User: The target is a response regulator receiver from Desulfurispirillum indicum.

Target sequence: MEVEEILKNKSVLIVEDEPLTRQMLARILSFRVGEVIVAANGKEGLELFHSRNPDIILSDLEMPVMNGADMIRAIRQVSPDKPIVVITAFDDDEHLACEADCVLVKPIFKKELLGVLAAVAQKL

Starting nanobody: QVQLVESGGGSVQAGGSLRLSCAASGSFFLISVVGWFRQAPGKEREGVAALIISDGRTYYADSVKGRFTVSLDNAKNTVYLQMNSLKPEDTALYYCAADFMLLEDDLDPDEYDYWGQGTQVTVSA

Modelled complex:
Amino acid sequence: MEVEEILKNKSVLIVEDEPLTRQMLARILSFRVGEVIVAANGKEGLELFHSRNPDIILSDLEMPVMNGADMIRAIRQVSPDKPIVVITAFDDDEHLACEADCVLVKPIFKKELLGVLAAVAQKL
Amino acid sequence: QVQLVESGGGSVQAGGSLRLSCAASGSFFLISVVGWFRQAPGKEREGVAALIISDGRTYYADSVKGRFTVSLDNAKNTVYLQMNSLKPEDTALYYCAADFMLLEDDLDPDEYDYWGQGTQVTVSA
């Protein structure tokens, strides 16, 4: 099944504090997913996770207010199987790797991002 | 969103030159790569040239290397394709395309999300 067919009916919550990166990710995904939901920090991300029940969460790790690791831990307490993909600058974050389904290390290529999102969506 | 408008197409004799323009409007600041593509009648769209906005790297199809040059005018948000030593086989509808993210193959049309409507280039023998 092609990436586009897998993702077209899914909702994705993007949690990213940097406005240009958030906007870029939202626009790339808007061509592929059924719904894009955006949050600027982990607190907003957790609130939208509860209220919108997204199919997939795509989160950066380093954010003000509530960081990605704290948000993911909170999500795992209520939804242990929620598909979560993390973006990070470093590939040795062993603690977070145990809590996320996949970790993407910057710089990220478009095909890699879409492929990982489709892969975690299929494990639903 | 970004909007792309090509111009500069036309008819020229073999050995001649044309310069195509791709003017980008809207969210130009998000563009990471611009590519030029072409489609001859009955053929699939193929990559011609690409430019990485952040560092100026360029890539060319083997068939146009040494004859075509891609460049950027940041002040005008415009990417150019200078086509020299044109051949009849360069006859095609030329498109510019753009994307917001790094691509694995900058000459693969399937990786680009934003497209212009195209400008015709016709090279007579």
């Amino acid at each position: 099944m092609e990436v586009e067919e897998i993702l077209k009916n899914k909702s994705v919550l993007i949690v990213e504090d940097e406005p240009l990166t958030r906007q870029m990710l939202a626009r790339i995904l808007s061509f592929r997913v059924g719904e894009v939901i955006v949050a600027a920090n982990g607190k907003e991300g957790l609130e939208l996770f509860h209220s919108r029940n997204p199919d997939i969460i795509l989160s950066d790790l380093e954010m003000p207010v509530m960081n990605g690791a704290d948000m993911i831990r909170a999500i795992r307490q209520v939804s242990p199987d929620k598909p979560i993909v993390v973006i990070t600058a470093f590939d040795d974050d062993e603690h977070l790797a145990c809590e996320a389904d996949c970790v993407l290390v910057k710089p990220i290529f478009k095909k890699e991002l879409l492929g990982v999102l489709a892969a975690v969506a299929q494990k639903l | 969103q970004v909007q792309l408008v090509e111009s500069g197409g036309g008819s020229v004799q073999a050995g001649g030159s044309l310069r195509l323009s791709c003017a980008a409007s809207g969210s130009f600041f998000l563009i990471s790569v611009v590519g030029w593509f072409r489609q001859a009648p009955g053929k699939e769209r193929e990559g011609v040239a690409a430019l990485i906005i952040s560092d100026g790297r360029t890539y060319y199809a083997d068939s146009v290397k040494g004859r075509f040059t891609v460049s950027l005018d940041n002040a005008k948000n415009t990417v150019y394709l200078q086509m020299n030593s044109l051949k009849p086989e360069d006859t095609a509808l030329y498109y510019c395309a753009a994307d917001f993210m790094l691509l694995e193959d900058d000459l693969d049309p399937d990786e680009y999300d934003y497209w212009g409507q195209g400008t015709q280039v016709t090279v007579s023998a």

All structures and binding effects here come from computation rather than measurement.

The first round makes Asp99Ser and Tyr114Asn in the nanobody's CDR3, numbering each chain sequentially. Asp99 forms a salt bridge with target Lys110, and Tyr114 rests against target Phe31. What happens?

Advisor: Computed binding goes down sharply, and the variant has no reliable placement on the target. Losing the charge pair, the aromatic contact or both could be responsible. The starting nanobody remains the current lead.

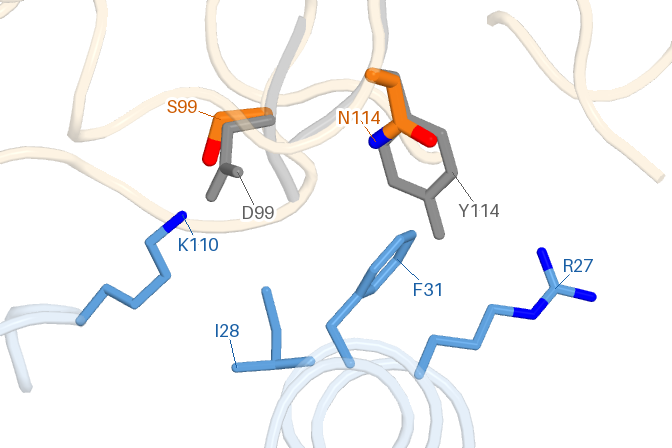
Asp99Ser and Tyr114Asn overlaid on the earlier pose near target Arg27, Ile28, Phe31 and Lys110, with old side chains gray, new ones orange and target residues blue. Each close-up shows one of several predicted models, with close polar atoms joined by dashes; the description keeps to bonds found in a majority of the models.

User: In CDR1, Phe29 touches target Leu20. How does Phe29Val fare?

Advisor: It is a better predicted binder and becomes the current lead. Val29 still reaches target Leu20, so a compact hydrophobic side chain seems sufficient and may fit more easily than a ring.

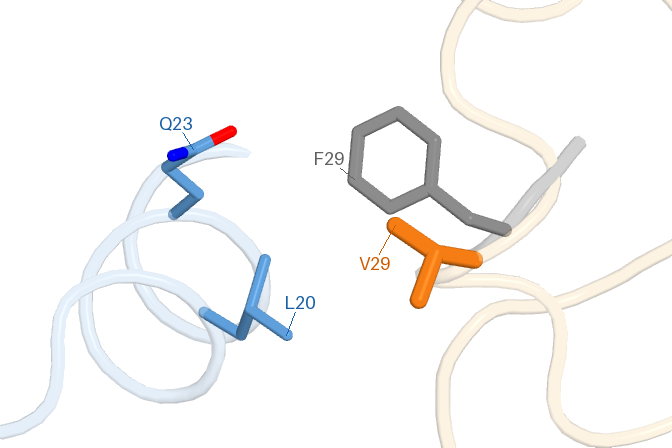
Phe29Val beside target Leu20 and Gln23.

User: What about Asp99Tyr with Leu103Asp? Both original residues contact target Lys110, Asp99 through its salt bridge.

Advisor: The modelled interaction gets much weaker, with no dependable bound arrangement. Tyrosine cannot keep the salt bridge, and aspartate puts a charge in place of a nonpolar contact. Either could hurt.

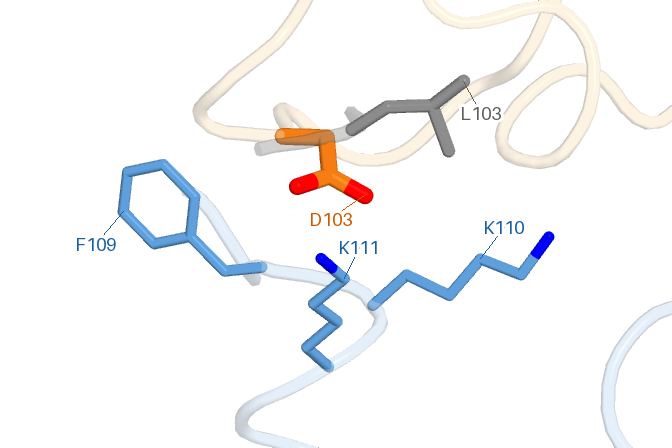
Leu103Asp near target Phe109, Lys110 and Lys111.

User: Next come Leu103Ala and Tyr114Thr, at residues lying against target Lys110 and Phe31, respectively.

Advisor: This variant is expected to be a far weaker binder. Its position on the target is uncertain. Shrinking both side chains probably removes useful packing, though their effects cannot be separated.

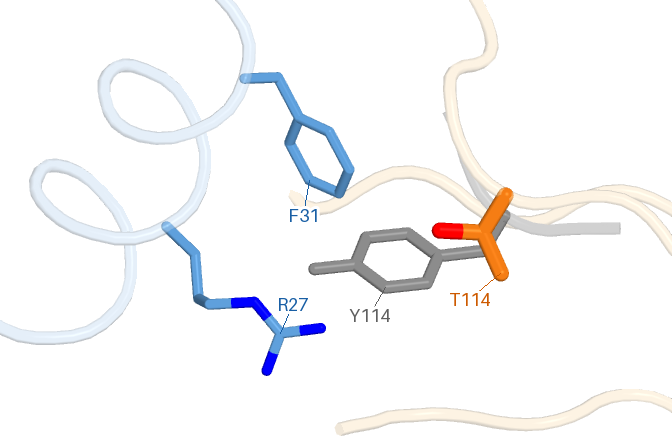
Tyr114Thr with target Arg27 and Phe31.

User: Phe100 in CDR3 leans on Arg27 and Ile28 in a target helix. What does Phe100Leu do?

Advisor: Computed binding goes up, and the mutation joins Phe29Val in the current lead. Leu100 keeps those contacts and adds target Met24, suggesting that its branched side chain follows the helix surface better than a flat ring.

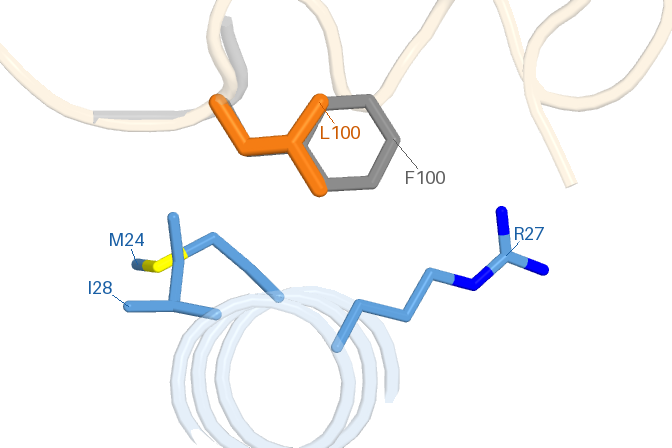
Phe100Leu among target Met24, Arg27 and Ile28.

User: And Glu104Asp? This CDR3 glutamate touches target Phe109 and Lys111.

Advisor: Predicted binding is about the same, so the current lead keeps glutamate. The shorter Asp104 meets target Lys111 but no longer Phe109, which implies that the lost contact contributes little.

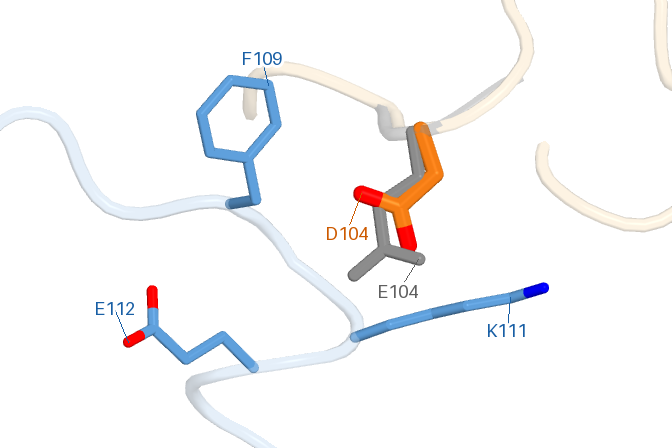
Glu104Asp near target Phe109, Lys111 and Glu112.

User: Met101 in CDR3 nestles among target Met24, Ile28, Ile108, Lys110 and Leu113. What follows from Met101Ile?

Advisor: The modelled interaction holds steady, and methionine stays. Ile101 loses target Met24 and Leu113, while the nanobody's Glu104 gains hydrogen bonds to the backbone of target Lys111 and Glu112. These changes may offset each other.

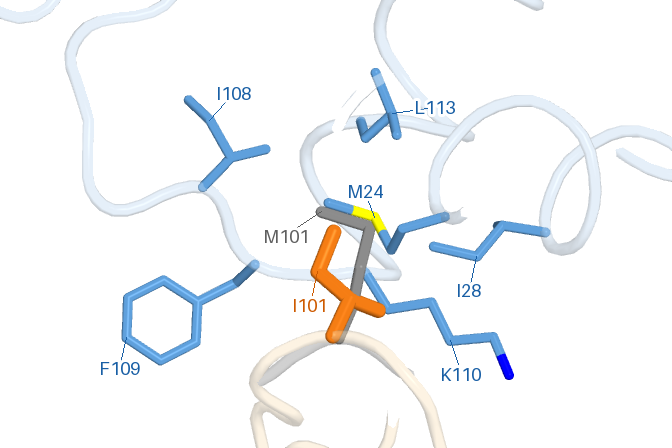
Met101Ile amid target Met24, Ile28, Ile108, Lys110 and Leu113.

User: This round is Asp113Asn. The CDR3 aspartate sits against target Phe31 and forms salt bridges with target Arg32 and Lys110.

Advisor: The result is a much poorer predicted binder. Asn113 still touches target Phe31 and hydrogen bonds to Lys110, but the salt bridges are gone. Since asparagine is nearly the same shape as aspartate, the negative charge is probably what matters.

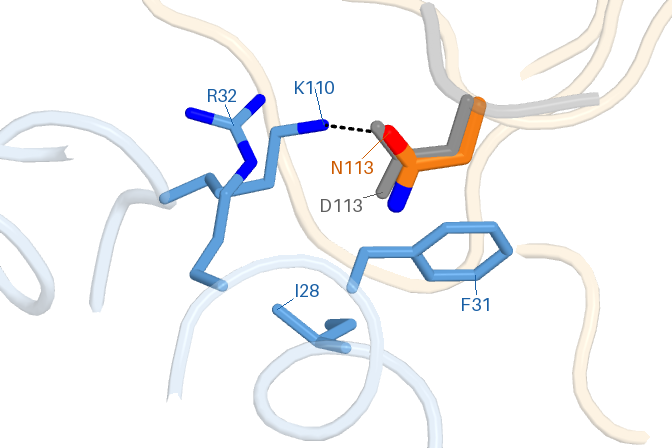
Asp113Asn with target Ile28, Phe31, Arg32 and Lys110.

User: What if that same salt-bridging residue undergoes Asp113Val?

Advisor: Computed binding goes down steeply, and no trustworthy pose emerges. Valine might suit target Phe31, but it cannot pair with the neighbouring positive charges, which again points to a need for the carboxylate.

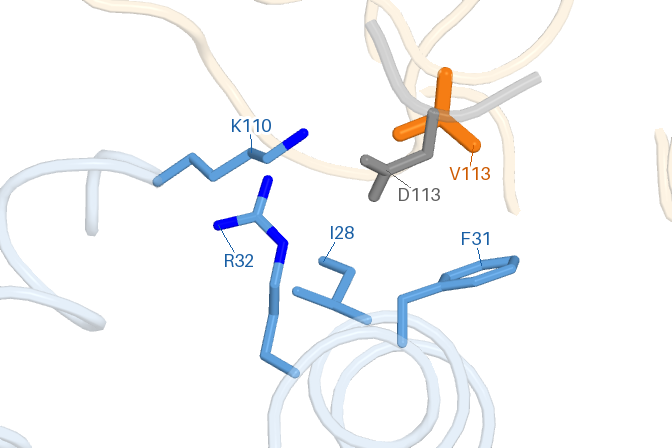
Asp113Val with target Ile28, Phe31, Arg32 and Lys110.

User: Now Ser27Gly comes with Glu111Leu. Ser27 in CDR1 hydrogen bonds to target Arg27. Glu111 in CDR3 touches target Lys111, and its backbone hydrogen bonds to target Lys110.

Advisor: Expected binding hardly moves, and neither mutation is kept. Gly27 has no lasting target contact, while Leu111 preserves the glutamate's contacts, plausibly because they need no charge. Elsewhere, Met101 gains target Phe109, and Glu104 hydrogen bonds to the backbone of target Lys111 and Glu112, perhaps making up for the serine.

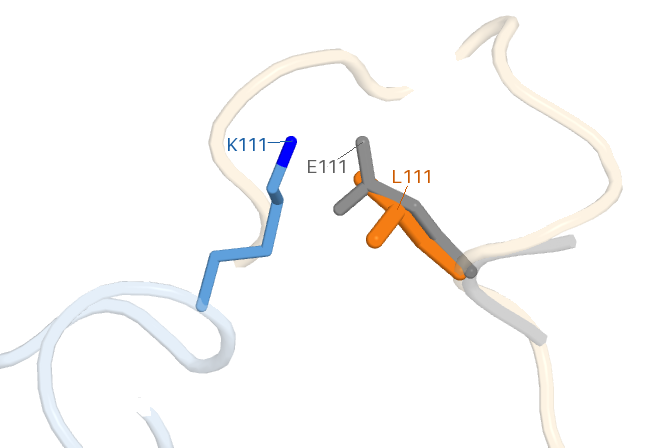
Glu111Leu beside target Lys111.

User: How about Ser27Arg with Leu30Phe? Ser27 has that hydrogen bond to target Arg27, and Leu30, also in CDR1, lies along target Leu20, Gln23 and Arg27.

Advisor: The modelled interaction gets far weaker. The new arginine finds no stable partner, Phe30 retains only target Leu20, and the nanobody's Val29 loses its own contact with that leucine. Repulsion between the arginines, a poorly fitting ring or both may displace the loop.

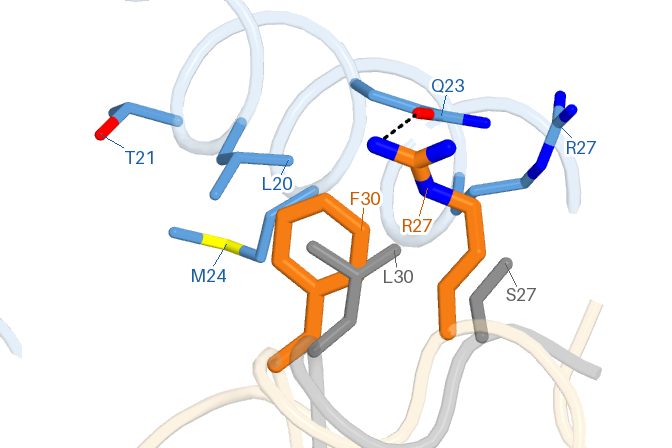
Ser27Arg and Leu30Phe near target Leu20, Gln23, Met24 and Arg27.

User: Leu30Ser changes only the leucine that meets target Leu20, Gln23 and Arg27. What is the effect?

Advisor: It makes a poorer predicted binder. Ser30 has no persistent contact, and Val29 again parts from target Leu20. Leucine thus appears both to cover the helix and to help position its neighbour.

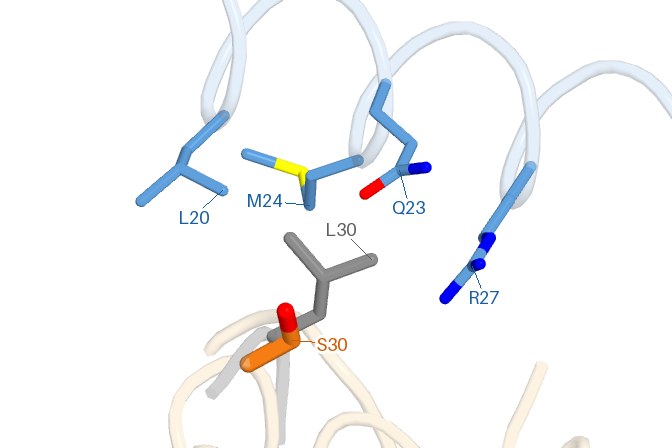
Leu30Ser facing target Leu20, Gln23, Met24 and Arg27.

User: And Leu30Arg, replacing the same leucine along that helix?

Advisor: Computed binding goes down. Despite its length, Arg30 does not settle against the target. It may be repelled by target Arg27, but the loss of leucine's hydrophobic fit would explain the serine result as well.

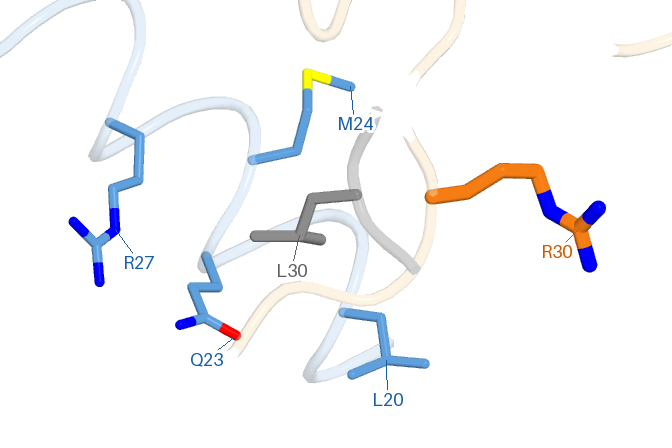
Leu30Arg facing target Leu20, Gln23, Met24 and Arg27.

User: The next round pairs Ser32His with Leu102Ser. Ser32 in CDR1 has no consistent target contact. Leu102 in CDR3 touches target Phe109 and shares a backbone-to-backbone hydrogen bond with target Lys110.

Advisor: This design is expected to be a stronger binder, so both mutations enter the current lead. His32 makes no regular contact either, and Ser102 keeps the leucine's interactions. The contacts do not explain the gain, and neither mutation can be credited alone.

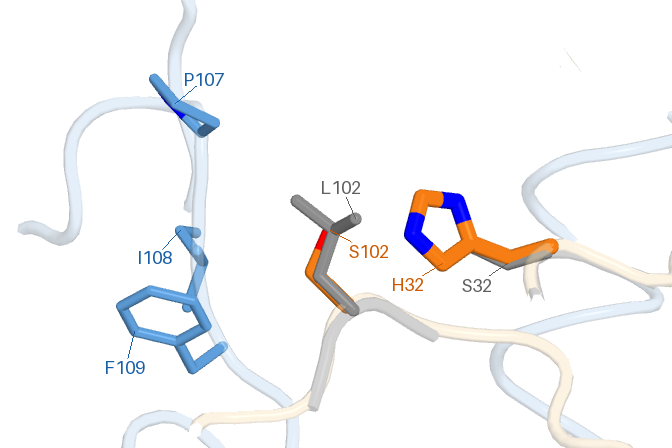
Leu102Ser and Ser32His with target Pro107, Ile108 and Phe109.

User: What do Ser27Asp and Leu103Val do together? Ser27 still hydrogen bonds to target Arg27, and Leu103 rests on target Lys110.

Advisor: The modelled interaction gets weaker. Asp27 forms a salt bridge with target Arg27, but Val103 leaves target Lys110 and only grazes Phe109. Leu100 also loses target Met24, and Glu104 loses target Lys111. Looser CDR3 packing seems to outweigh any benefit from the new charge pair.

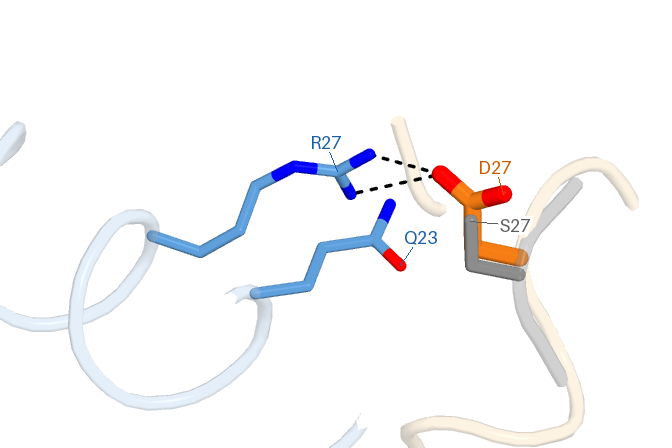
Ser27Asp beside target Gln23 and Arg27.

User: Consider Met101Phe with Glu111Gln. Met101 contacts target Met24, Ile28, Ile108, Lys110 and Leu113. In the current lead, Glu111 has a salt bridge with target Lys111 alongside its earlier contacts.

Advisor: Computed binding goes down by a large margin. Yet Phe101 keeps methionine's contacts and adds target Leu25 and Phe109, and Glu104 gains hydrogen bonds to the backbone of target Lys111 and Glu112. Gln111 loses only the salt bridge. That loss may matter, or the ring may crowd its site. The tolerance of Glu111Leu hints at crowding, although that round began from a design without this salt bridge.

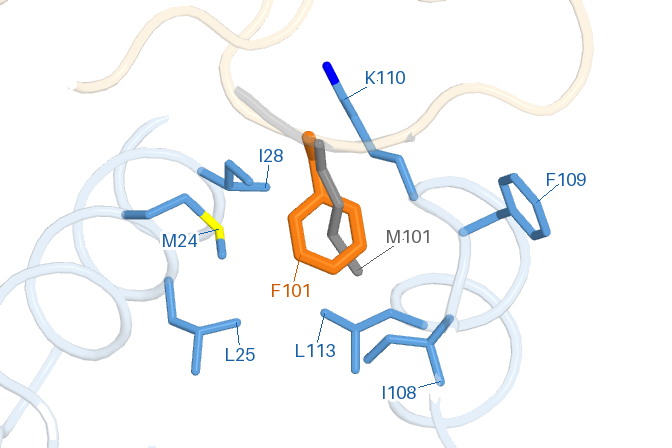
Met101Phe amid target Met24, Leu25, Ile28, Ile108, Phe109, Lys110 and Leu113.

User: Which design comes out best overall?

Advisor: The one carrying Phe29Val, Ser32His, Phe100Leu and Leu102Ser. It is a far better predicted binder than the starting nanobody, and its interface is modelled with confidence.

Final sequence: QVQLVESGGGSVQAGGSLRLSCAASGSFVLIHVVGWFRQAPGKEREGVAALIISDGRTYYADSVKGRFTVSLDNAKNTVYLQMNSLKPEDTALYYCAADLMSLEDDLDPDEYDYWGQGTQVTVSA

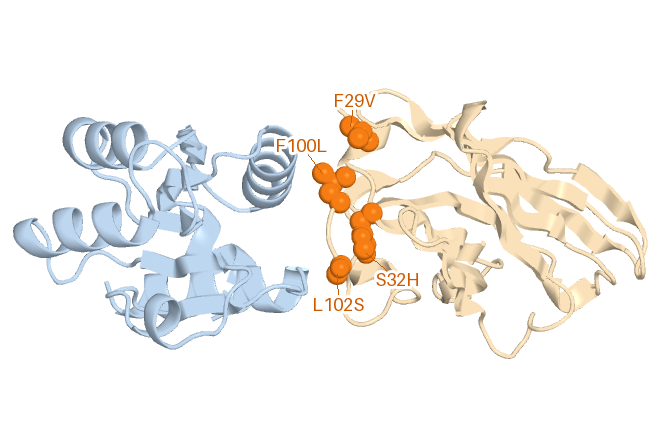
The whole final complex, with the target pale blue, the nanobody pale orange and the side chains that differ from the start as orange spheres.

User: What does this target want from a binder?

Advisor: The predictions favor acidic side chains facing target Arg32 and Lys110. The clearest case is the binder's Asp113, where even asparagine is very costly. Asp99 probably helps too, as do Leu103 against target Lys110 and Tyr114 against target Phe31, although these are changed only in paired mutations.

Along the target helix from Leu20 to Ile28, they favor moderately sized, nonaromatic hydrophobic residues: Val29, Leu30, Leu100 and Met101, with isoleucine tolerated at 101. Binder positions 102 and 111 hydrogen bond to target Lys110 through their backbones and appear less demanding about side chains, while 104 accepts either acid.

The predictions argue against neutralizing Asp113, putting serine or arginine at binder position 30, and, less certainly, shortening Leu103 or Tyr114. Extra bulk also calls for caution: smaller residues outperform phenylalanine at binder positions 29 and 100, and the pairs that introduce it at 30 or 101 are much poorer predicted binders, even when the ring touches more of the target.